# A nanobody against a bacterial DUF433 protein

The target was a bacterial protein containing a DUF433 domain. Its binding site was a mostly helical surface, where alanines and larger hydrophobic residues lay alongside several glutamates, with a loop contribution from the amino terminus.

Target sequence: MQNLTRITRNPEVMGGKPCIRGMRVTVGTIVGLMASGHSANDILKAYPYLEEADIYEALAYAAWRAEEIEVLLIRA

Starting nanobody sequence: QLQLVESGGGLVQAGGSLRLSCTASGSASIMGWFRQGPGKEREFVAVIDVSGGHTYYVDSVKGRFTISRDNAKNTLYLQMNSLKSEDTAVYYCAAYLMENRFKVYWGKGTRVTVSS

In silico complex, binder last:
Amino acid sequence: MQNLTRITRNPEVMGGKPCIRGMRVTVGTIVGLMASGHSANDILKAYPYLEEADIYEALAYAAWRAEEIEVLLIRA
Amino acid sequence: QLQLVESGGGLVQAGGSLRLSCTASGSASIMGWFRQGPGKEREFVAVIDVSGGHTYYVDSVKGRFTISRDNAKNTLYLQMNSLKSEDTAVYYCAAYLMENRFKVYWGKGTRVTVSS
Repeated sequence: MQNLTRITRNPEVMGGKPCIRGMRVTVGTIVGLMASGHSANDILKAYPYLEEADIYEALAYAAWRAEEIEVLLIRA
Repeated sequence: QLQLVESGGGLVQAGGSLRLSCTASGSASIMGWFRQGPGKEREFVAVIDVSGGHTYYVDSVKGRFTISRDNAKNTLYLQMNSLKSEDTAVYYCAAYLMENRFKVYWGKGTRVTVSS
């Protein structure tokens, strides 16, 4: 399996949803924003504690485990 | 439903180059390349955002592969230089969309074989 070291699943964080580096930021939040048309730059501005690699690992994770991703609808 | 068609695969000598293309039937926000080598799991290769300004590569291809896109043609590219035998794989185009639900669409793949 490809090594995605930035994706964490801890039952005590967001109910065990896949999150970034143990933070309370889910893969679903990141991929939902990107799938709705936001750029990686937009996301890094809104979440300054994220790194570019976090975003791309979230995308890789979602491509493999789309059924495990809870995506919030994003409004303009 | 989005359709993706890859092309450009083939047989190439080690040290050589190939350029892969993936034409989408419509617009996609994020696109990327994955690959699956013989007896291996599919792995991430590269991804590019909607603007084309942000790219990310798996470490094993950094400096050798370049991902790009032409949004006017709905086409994704992967320029592969300095190819190695470990790059031998079926290369898949991926597109990420949020229409009425989140989905990832895949092409059928194009085979790249790197011989010594």

All structures and changes in binding described here were predicted by computation, and none was observed in an experiment. Each step altered the template, meaning the best design up to that point.

## The hydrophobic patch and its polar rim

The first step combined H54I/Y96W, and the modelled interface deteriorated. In the starting nanobody, His54 rested against target Asn41, while Tyr96 lay on target Leu59 and Ala63 and formed a hydrogen bond to the Leu59 backbone. The variant could not be placed reliably on the target. Tryptophan is bulkier than tyrosine and lacks its hydroxyl, which may have mattered, but either substitution could have been responsible.

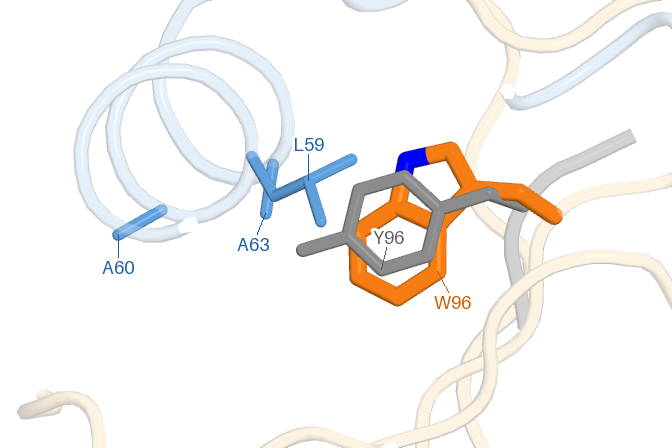
Y96W, laid onto the template pose, is shown with the old side chain in gray, the new one in orange and target Leu59, Ala60 and Ala63 in blue. The close-ups each come from a single predicted structure, whose polar contacts are dashed; a bond that most other predictions lack is treated as absent in the text.

F102W, tried next, was disfavored by the calculation. Binder Phe102 had occupied a hydrophobic patch formed by target Val31, Ala35, Ala62 and Val71. With tryptophan there, no dependable binding arrangement emerged, suggesting that the larger indole fitted the patch poorly.

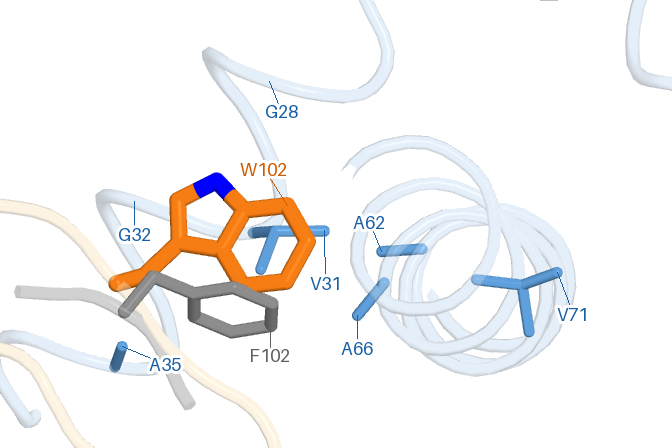
F102W is shown among target residues including Val31, Ala35, Ala62 and Val71.

With H54R/K103R, the modelled interface improved greatly, and this variant became the template. Where histidine had simply touched target Asn41, binder Arg54 hydrogen-bonded to it and reached target Glu52 to form a salt bridge. Binder position 103 had no lasting contact as either lysine or arginine. The nanobody also shifted: its Phe44 moved a backbone hydrogen bond from target Gln2 to Asn3 and met target Leu4. The new charge pair is a plausible source of the gain, although this step did not separate the substitutions.

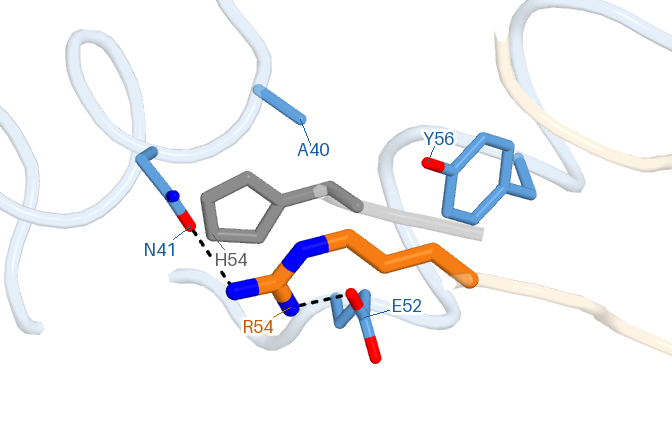
H54R is shown with target Ala40, Asn41, Glu52 and Tyr56.

## The binder loop facing target Ala35 and Ala63

The N100G variant was expected to be a weaker binder than the new template. Binder Asn100 had made a main-chain hydrogen bond to the backbone of target Ala35 and also bonded to target Arg75. Glycine kept neither interaction, and the pose shifted, taking binder Phe44 away from target Asn3 and Leu4. Glycine can form the same backbone bond in principle, so the loss may reflect a change in the loop's shape or mobility.

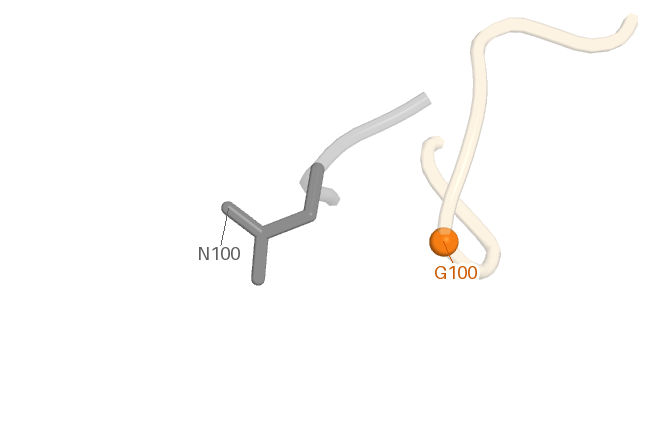
N100G is shown with the old binder laid onto the new pose and no target residue near enough to draw.

F102Y made the modelled interface deteriorate sharply. Both the old and the new ring contacted target Val31 and Ala62, so the contacts alone did not explain the result. A likely cost was the added hydroxyl, since a polar group gives up its bonds to water on entering a nonpolar site and may find nothing to replace them.

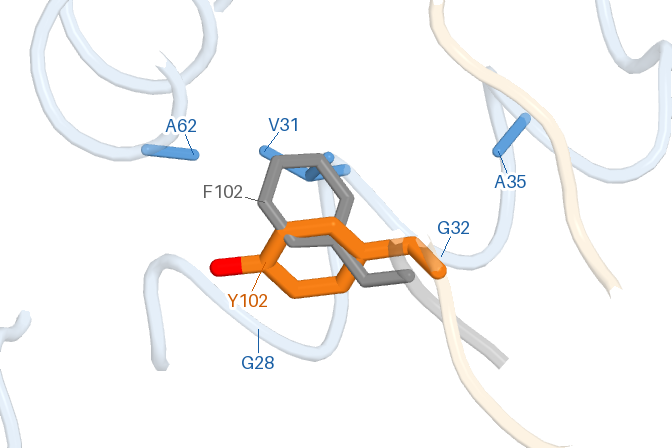
F102Y is shown near target Val31, Ala35 and Ala62, with the old binder laid onto the new pose.

The pair N100L/V104T was strongly disfavored by the calculation. Binder Leu100 lost the hydrogen bonds to target Ala35 and Arg75. Thr104 still touched target Ala63, as valine had, but brought a hydroxyl to a nonpolar contact. Farther away, binder Arg54 lost its close packing with target Glu52. Either substitution, or both, could have caused the decline.

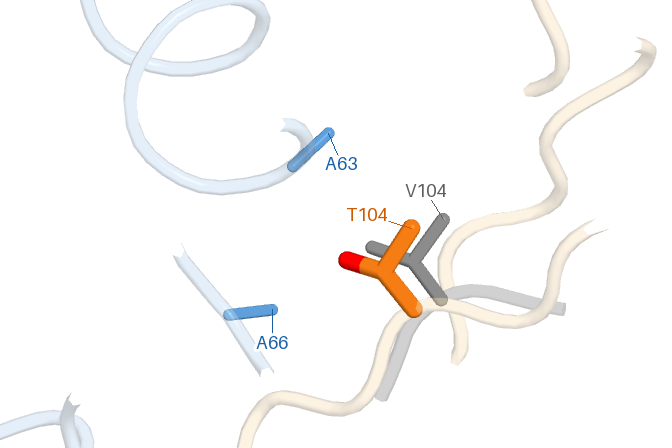
V104T is shown beside target Ala63 and Ala66.

## The target helix from Glu52 to Ala63

R54E/F102I gave a variant expected to be a much weaker binder. Binder Glu54 still hydrogen-bonded to target Asn41, but the reversed charge removed the salt bridge with target Glu52. Binder Ile102 retained target Val31 and lost Ala62, and the binder's Tyr56 lost its hold on target Glu57. Charge pairing and hydrophobic coverage were reduced together, leaving their separate shares unknown.

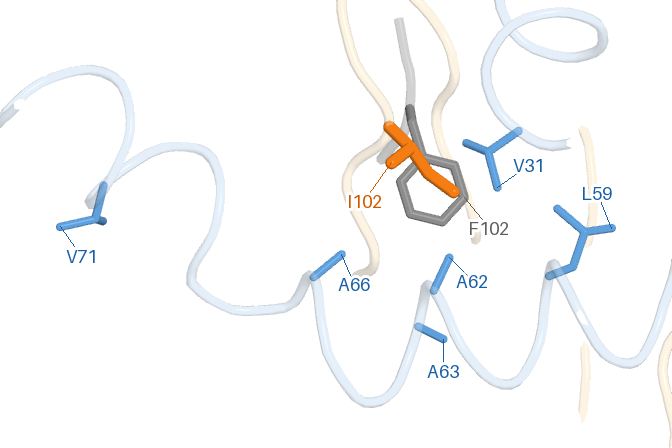
F102I is shown with target residues including Val31, Leu59, Ala62 and Ala63.

After V47D, the modelled interface deteriorated severely. Binder Val47 had sat against the target's Tyr56, and the aspartate variant had no credible position on the target. Burying a carboxylate is costly without polar partners, and the face of an aromatic ring probably offered little compensation.

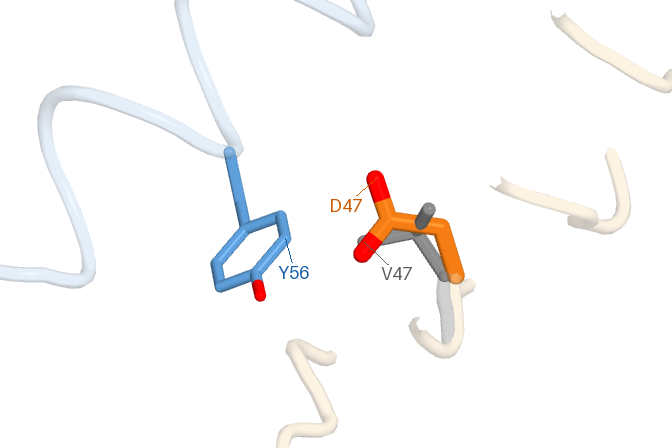
V47D is shown beside target Tyr56, with the variant laid onto the template pose.

The next step, R54V, was heavily disfavored by the calculation. Valine remained in the interface, touching target Ala40, Glu52 and Tyr56, but it could supply neither the salt bridge to Glu52 nor the hydrogen bond to Asn41. Made alone, this substitution showed that the template depended on binder Arg54, and it suggested that nonpolar contact was a poor substitute at this polar rim.

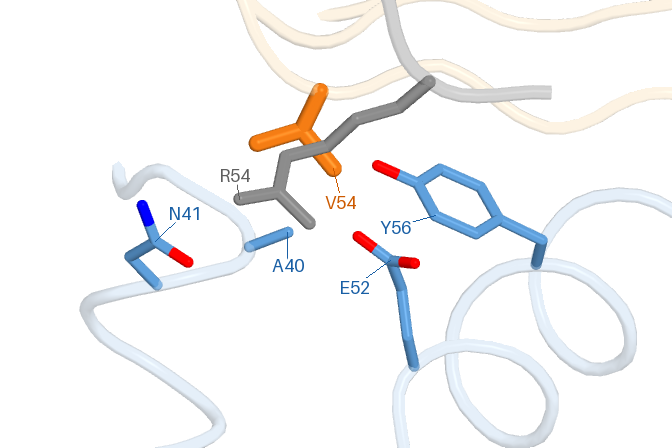
R54V is shown with target Ala40, Asn41, Glu52 and Tyr56.

Y96A was expected to produce a far weaker binder. It removed the ring that covered target Leu59 and Ala63, together with the hydroxyl that bonded to the Leu59 backbone, and the complex could no longer be modelled with confidence. Alanine was probably too short to reach this part of the helix.

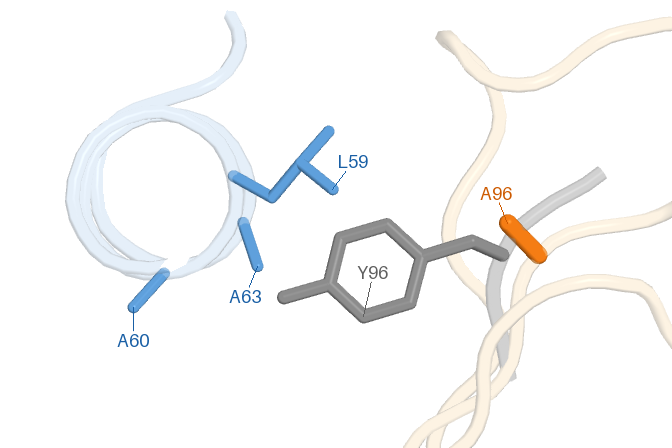
Y96A, laid onto the template pose, is shown opposite target Leu59, Ala60 and Ala63.

## The loop edge and the binder's tyrosines

With N100R, the modelled interface improved, and the substitution was carried forward. Binder Arg100 preserved the backbone hydrogen bond to target Ala35, which both glycine and leucine had lost. The bond to target Arg75 disappeared, as did that between binder Arg54 and target Asn41. Across these variants, the Ala35 bond therefore seemed more important than the Arg75 bond. No new contact explained why arginine surpassed asparagine.

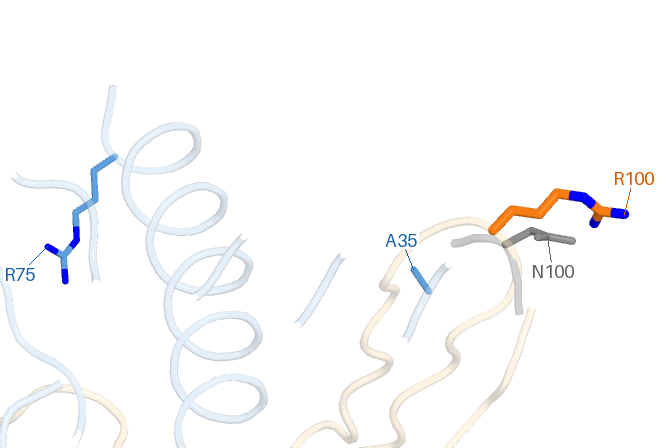
N100R is shown with target Ala35 and Arg75.

Y56S, made on this new template, was strongly disfavored by the calculation. The binder's Tyr56 had spread across target Ala53, Tyr56 and Glu57 while hydrogen-bonding to Glu57. With serine, the placement of the nanobody became uncertain. Serine also carries a hydroxyl, but it presumably lacked both the reach and the broad surface of the ring.

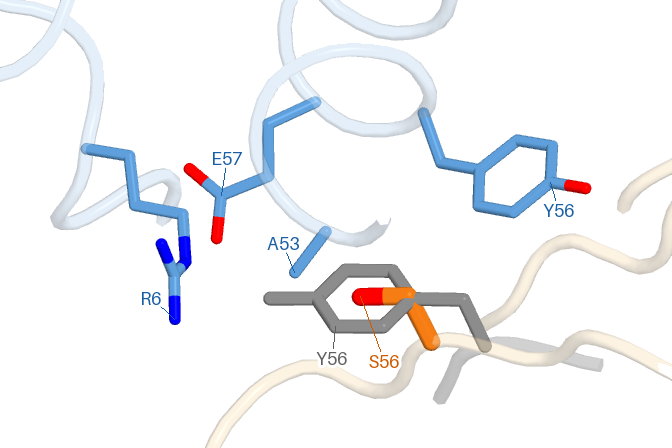
Binder Y56S is shown with target Arg6, Ala53, Tyr56 and Glu57.

When Y96F/R101P was introduced, the modelled interface deteriorated. Binder Phe96 covered target Leu59 and Ala63 just as tyrosine did in this template, where the earlier hydrogen bond to Leu59 was not evident. Pro101 gave up arginine's glancing contact with target Ala35, and the neighboring binder Phe102 lost target Ala63. Proline may have altered the loop by restricting its backbone, but a cost from the missing tyrosine hydroxyl could not be excluded.

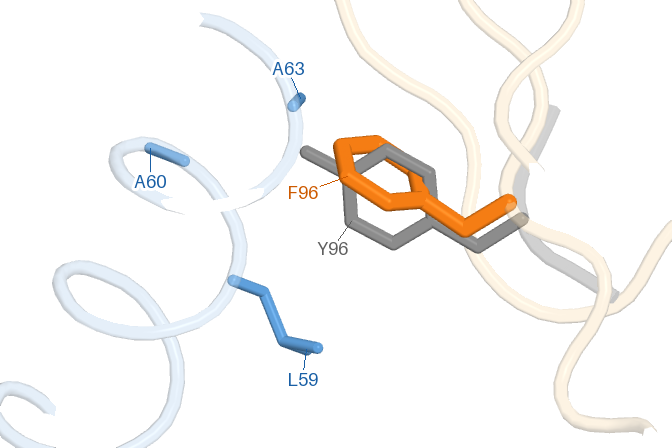
Y96F is shown against target Leu59, Ala60 and Ala63.

## The surfaces around target Tyr56 and Val31

G52D was favored by the calculation and became part of the template. Neither glycine nor aspartate at binder position 52 made a persistent contact with the target. However, nearby binder Asp49 now lay against the target's Tyr56 and hydrogen-bonded to it. The benefit may thus have been indirect, with the replacement of a flexible glycine settling the loop in a shape that positioned Asp49.

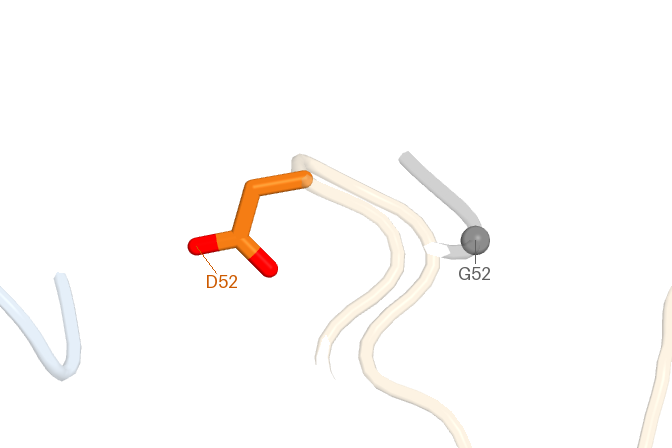
G52D is shown with the old binder laid onto the new pose and no target residue within drawing range.

The R54Y variant was expected to be a weaker binder. Tyrosine touched target Glu52 and Tyr56, as arginine had, but formed no salt bridge. Binder Asp52 now lay close to the like charge of target Glu52, and the binder's Tyr56 lost contact with the target's Tyr56. A positive side chain may have been especially useful near acidic groups from both proteins.

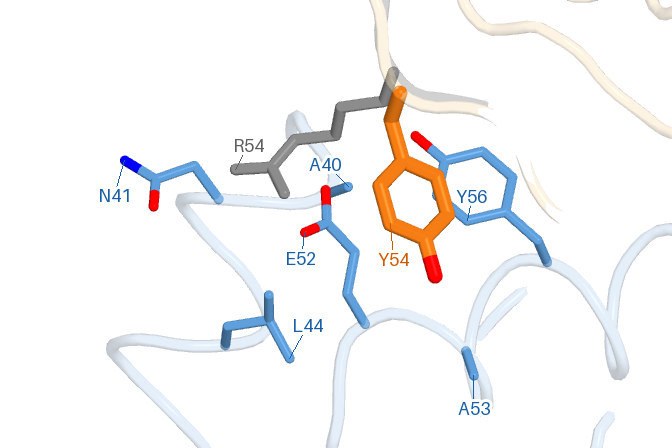
R54Y is shown among target residues including Asn41, Leu44, Glu52 and Tyr56.

F102V brought a large deterioration in the modelled interface. In this template, binder Phe102 spanned target Val31, Leu59, Ala62 and Ala63, whereas valine reached only Val31 and Ala35. Binder Arg42 and Trp106 also lost their contacts with target Glu67, including the Arg42 salt bridge. Binder Tyr96 regained its hydrogen bond to the target Leu59 backbone, but this apparently could not offset the losses.

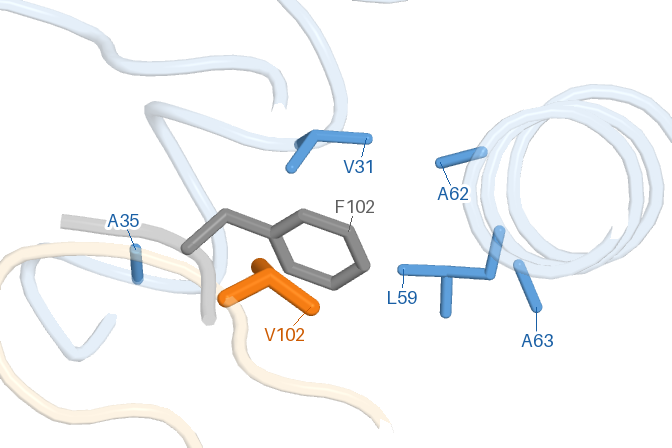
F102V is shown with target Val31, Ala35, Leu59, Ala62 and Ala63.

R54F followed, and the calculation disfavored it by a wide margin. As with tyrosine, the ring contacted target Glu52 and Tyr56, the salt bridge vanished, and binder Asp52 lay near target Glu52. The contacts did not clearly explain the larger penalty, although a ring without a hydroxyl may be still less suited to acidic surroundings.

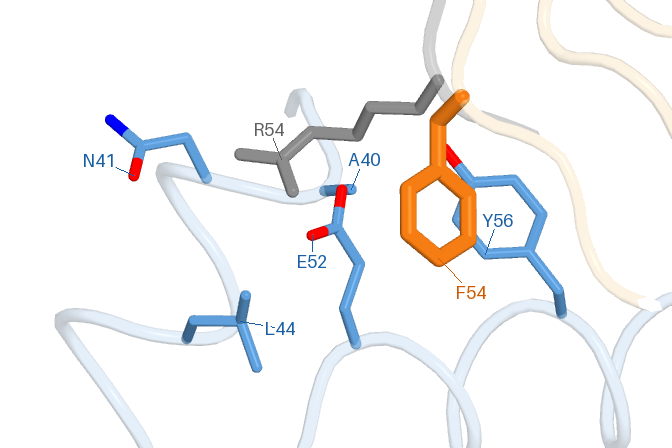
R54F is shown with target Ala40, Asn41, Leu44, Glu52 and Tyr56.

With D49E, the nanobody was expected to be a much weaker binder. Glutamate kept the hydrogen bond to target Tyr56 but lost the close packing that aspartate had made there. Elsewhere, binder Met98 came away from target Leu59, and binder Arg42 and Trp106 no longer pressed against target Glu67. Since the charge was unchanged, the extra methylene group probably disturbed a close fit.

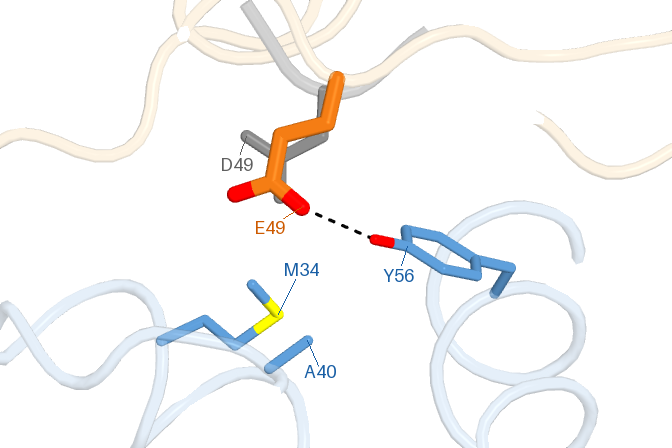
D49E is shown with target Met34, Ala40 and Tyr56.

For Y56W/Y96K, the modelled interface deteriorated greatly. In the template, binder Tyr56 engaged target Ala53, Tyr56 and Glu57, and binder Tyr96 covered target Leu59 and Ala63. The variant yielded no trustworthy complex. Tryptophan added bulk and removed the hydroxyl at the former site, while lysine brought a charge to the nonpolar surface of the latter, so either could have been at fault.

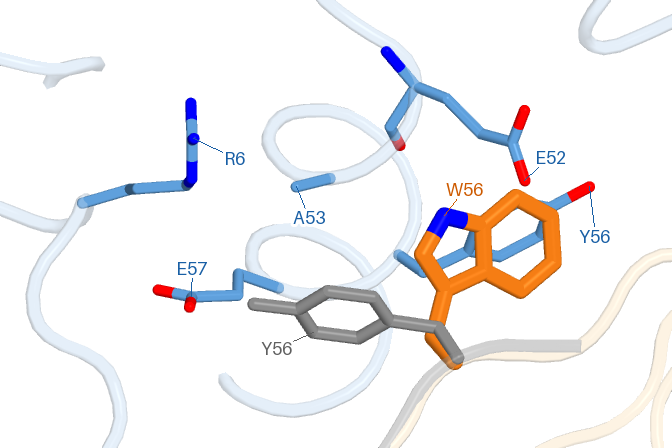
Binder Y56W, laid onto the template pose, is shown with target Arg6, Glu52, Ala53, Tyr56 and Glu57.

## The interface as a whole

The best design overall carried G52D/H54R/N100R/K103R. Its complex was modelled with confidence, and it was expected to be a much stronger binder than the starting nanobody.

Final nanobody sequence: QLQLVESGGGLVQAGGSLRLSCTASGSASIMGWFRQGPGKEREFVAVIDVSDGRTYYVDSVKGRFTISRDNAKNTLYLQMNSLKSEDTAVYYCAAYLMERRFRVYWGKGTRVTVSS

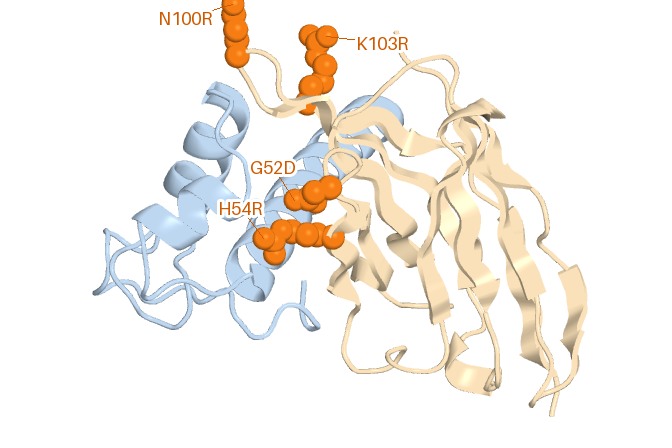
The final complex is shown with the target in pale blue, the binder in pale orange and the side chains of G52D/H54R/N100R/K103R as orange spheres.

The predictions favored aromatic rings of suitable size on the target's helices: binder Phe102 over the patch around target Val31 and Ala62, binder Tyr96 over target Leu59 and Ala63, and binder Tyr56 beside target Glu57. A small side chain at any of these positions was very costly in the models, and position 102 also fared worse with a larger ring or an added hydroxyl. Binder Phe34 and Phe44 near the target's amino terminus, and binder Arg42 and Trp106 at target Glu67, extended the interface but were never varied.

At the rim, the calculation preferred a long, positive arginine at binder position 54, paired with target Glu52. The target's Tyr56 was best served by nonpolar Val47 and short, hydrogen-bonding Asp49 on the binder, apparently with indirect help from Asp52. At binder position 100, the preferred residues kept the backbone bond to target Ala35, with arginine the best of those tried. Binder Arg103 was carried along without a separate test.

The predictions argued against a negative charge at binder position 47, a longer acid at 49, an uncharged replacement for Arg54, and loop substitutions that released target Ala35. They favored a binder that covered the hydrophobic center closely and met the acidic edge with a complementary charge.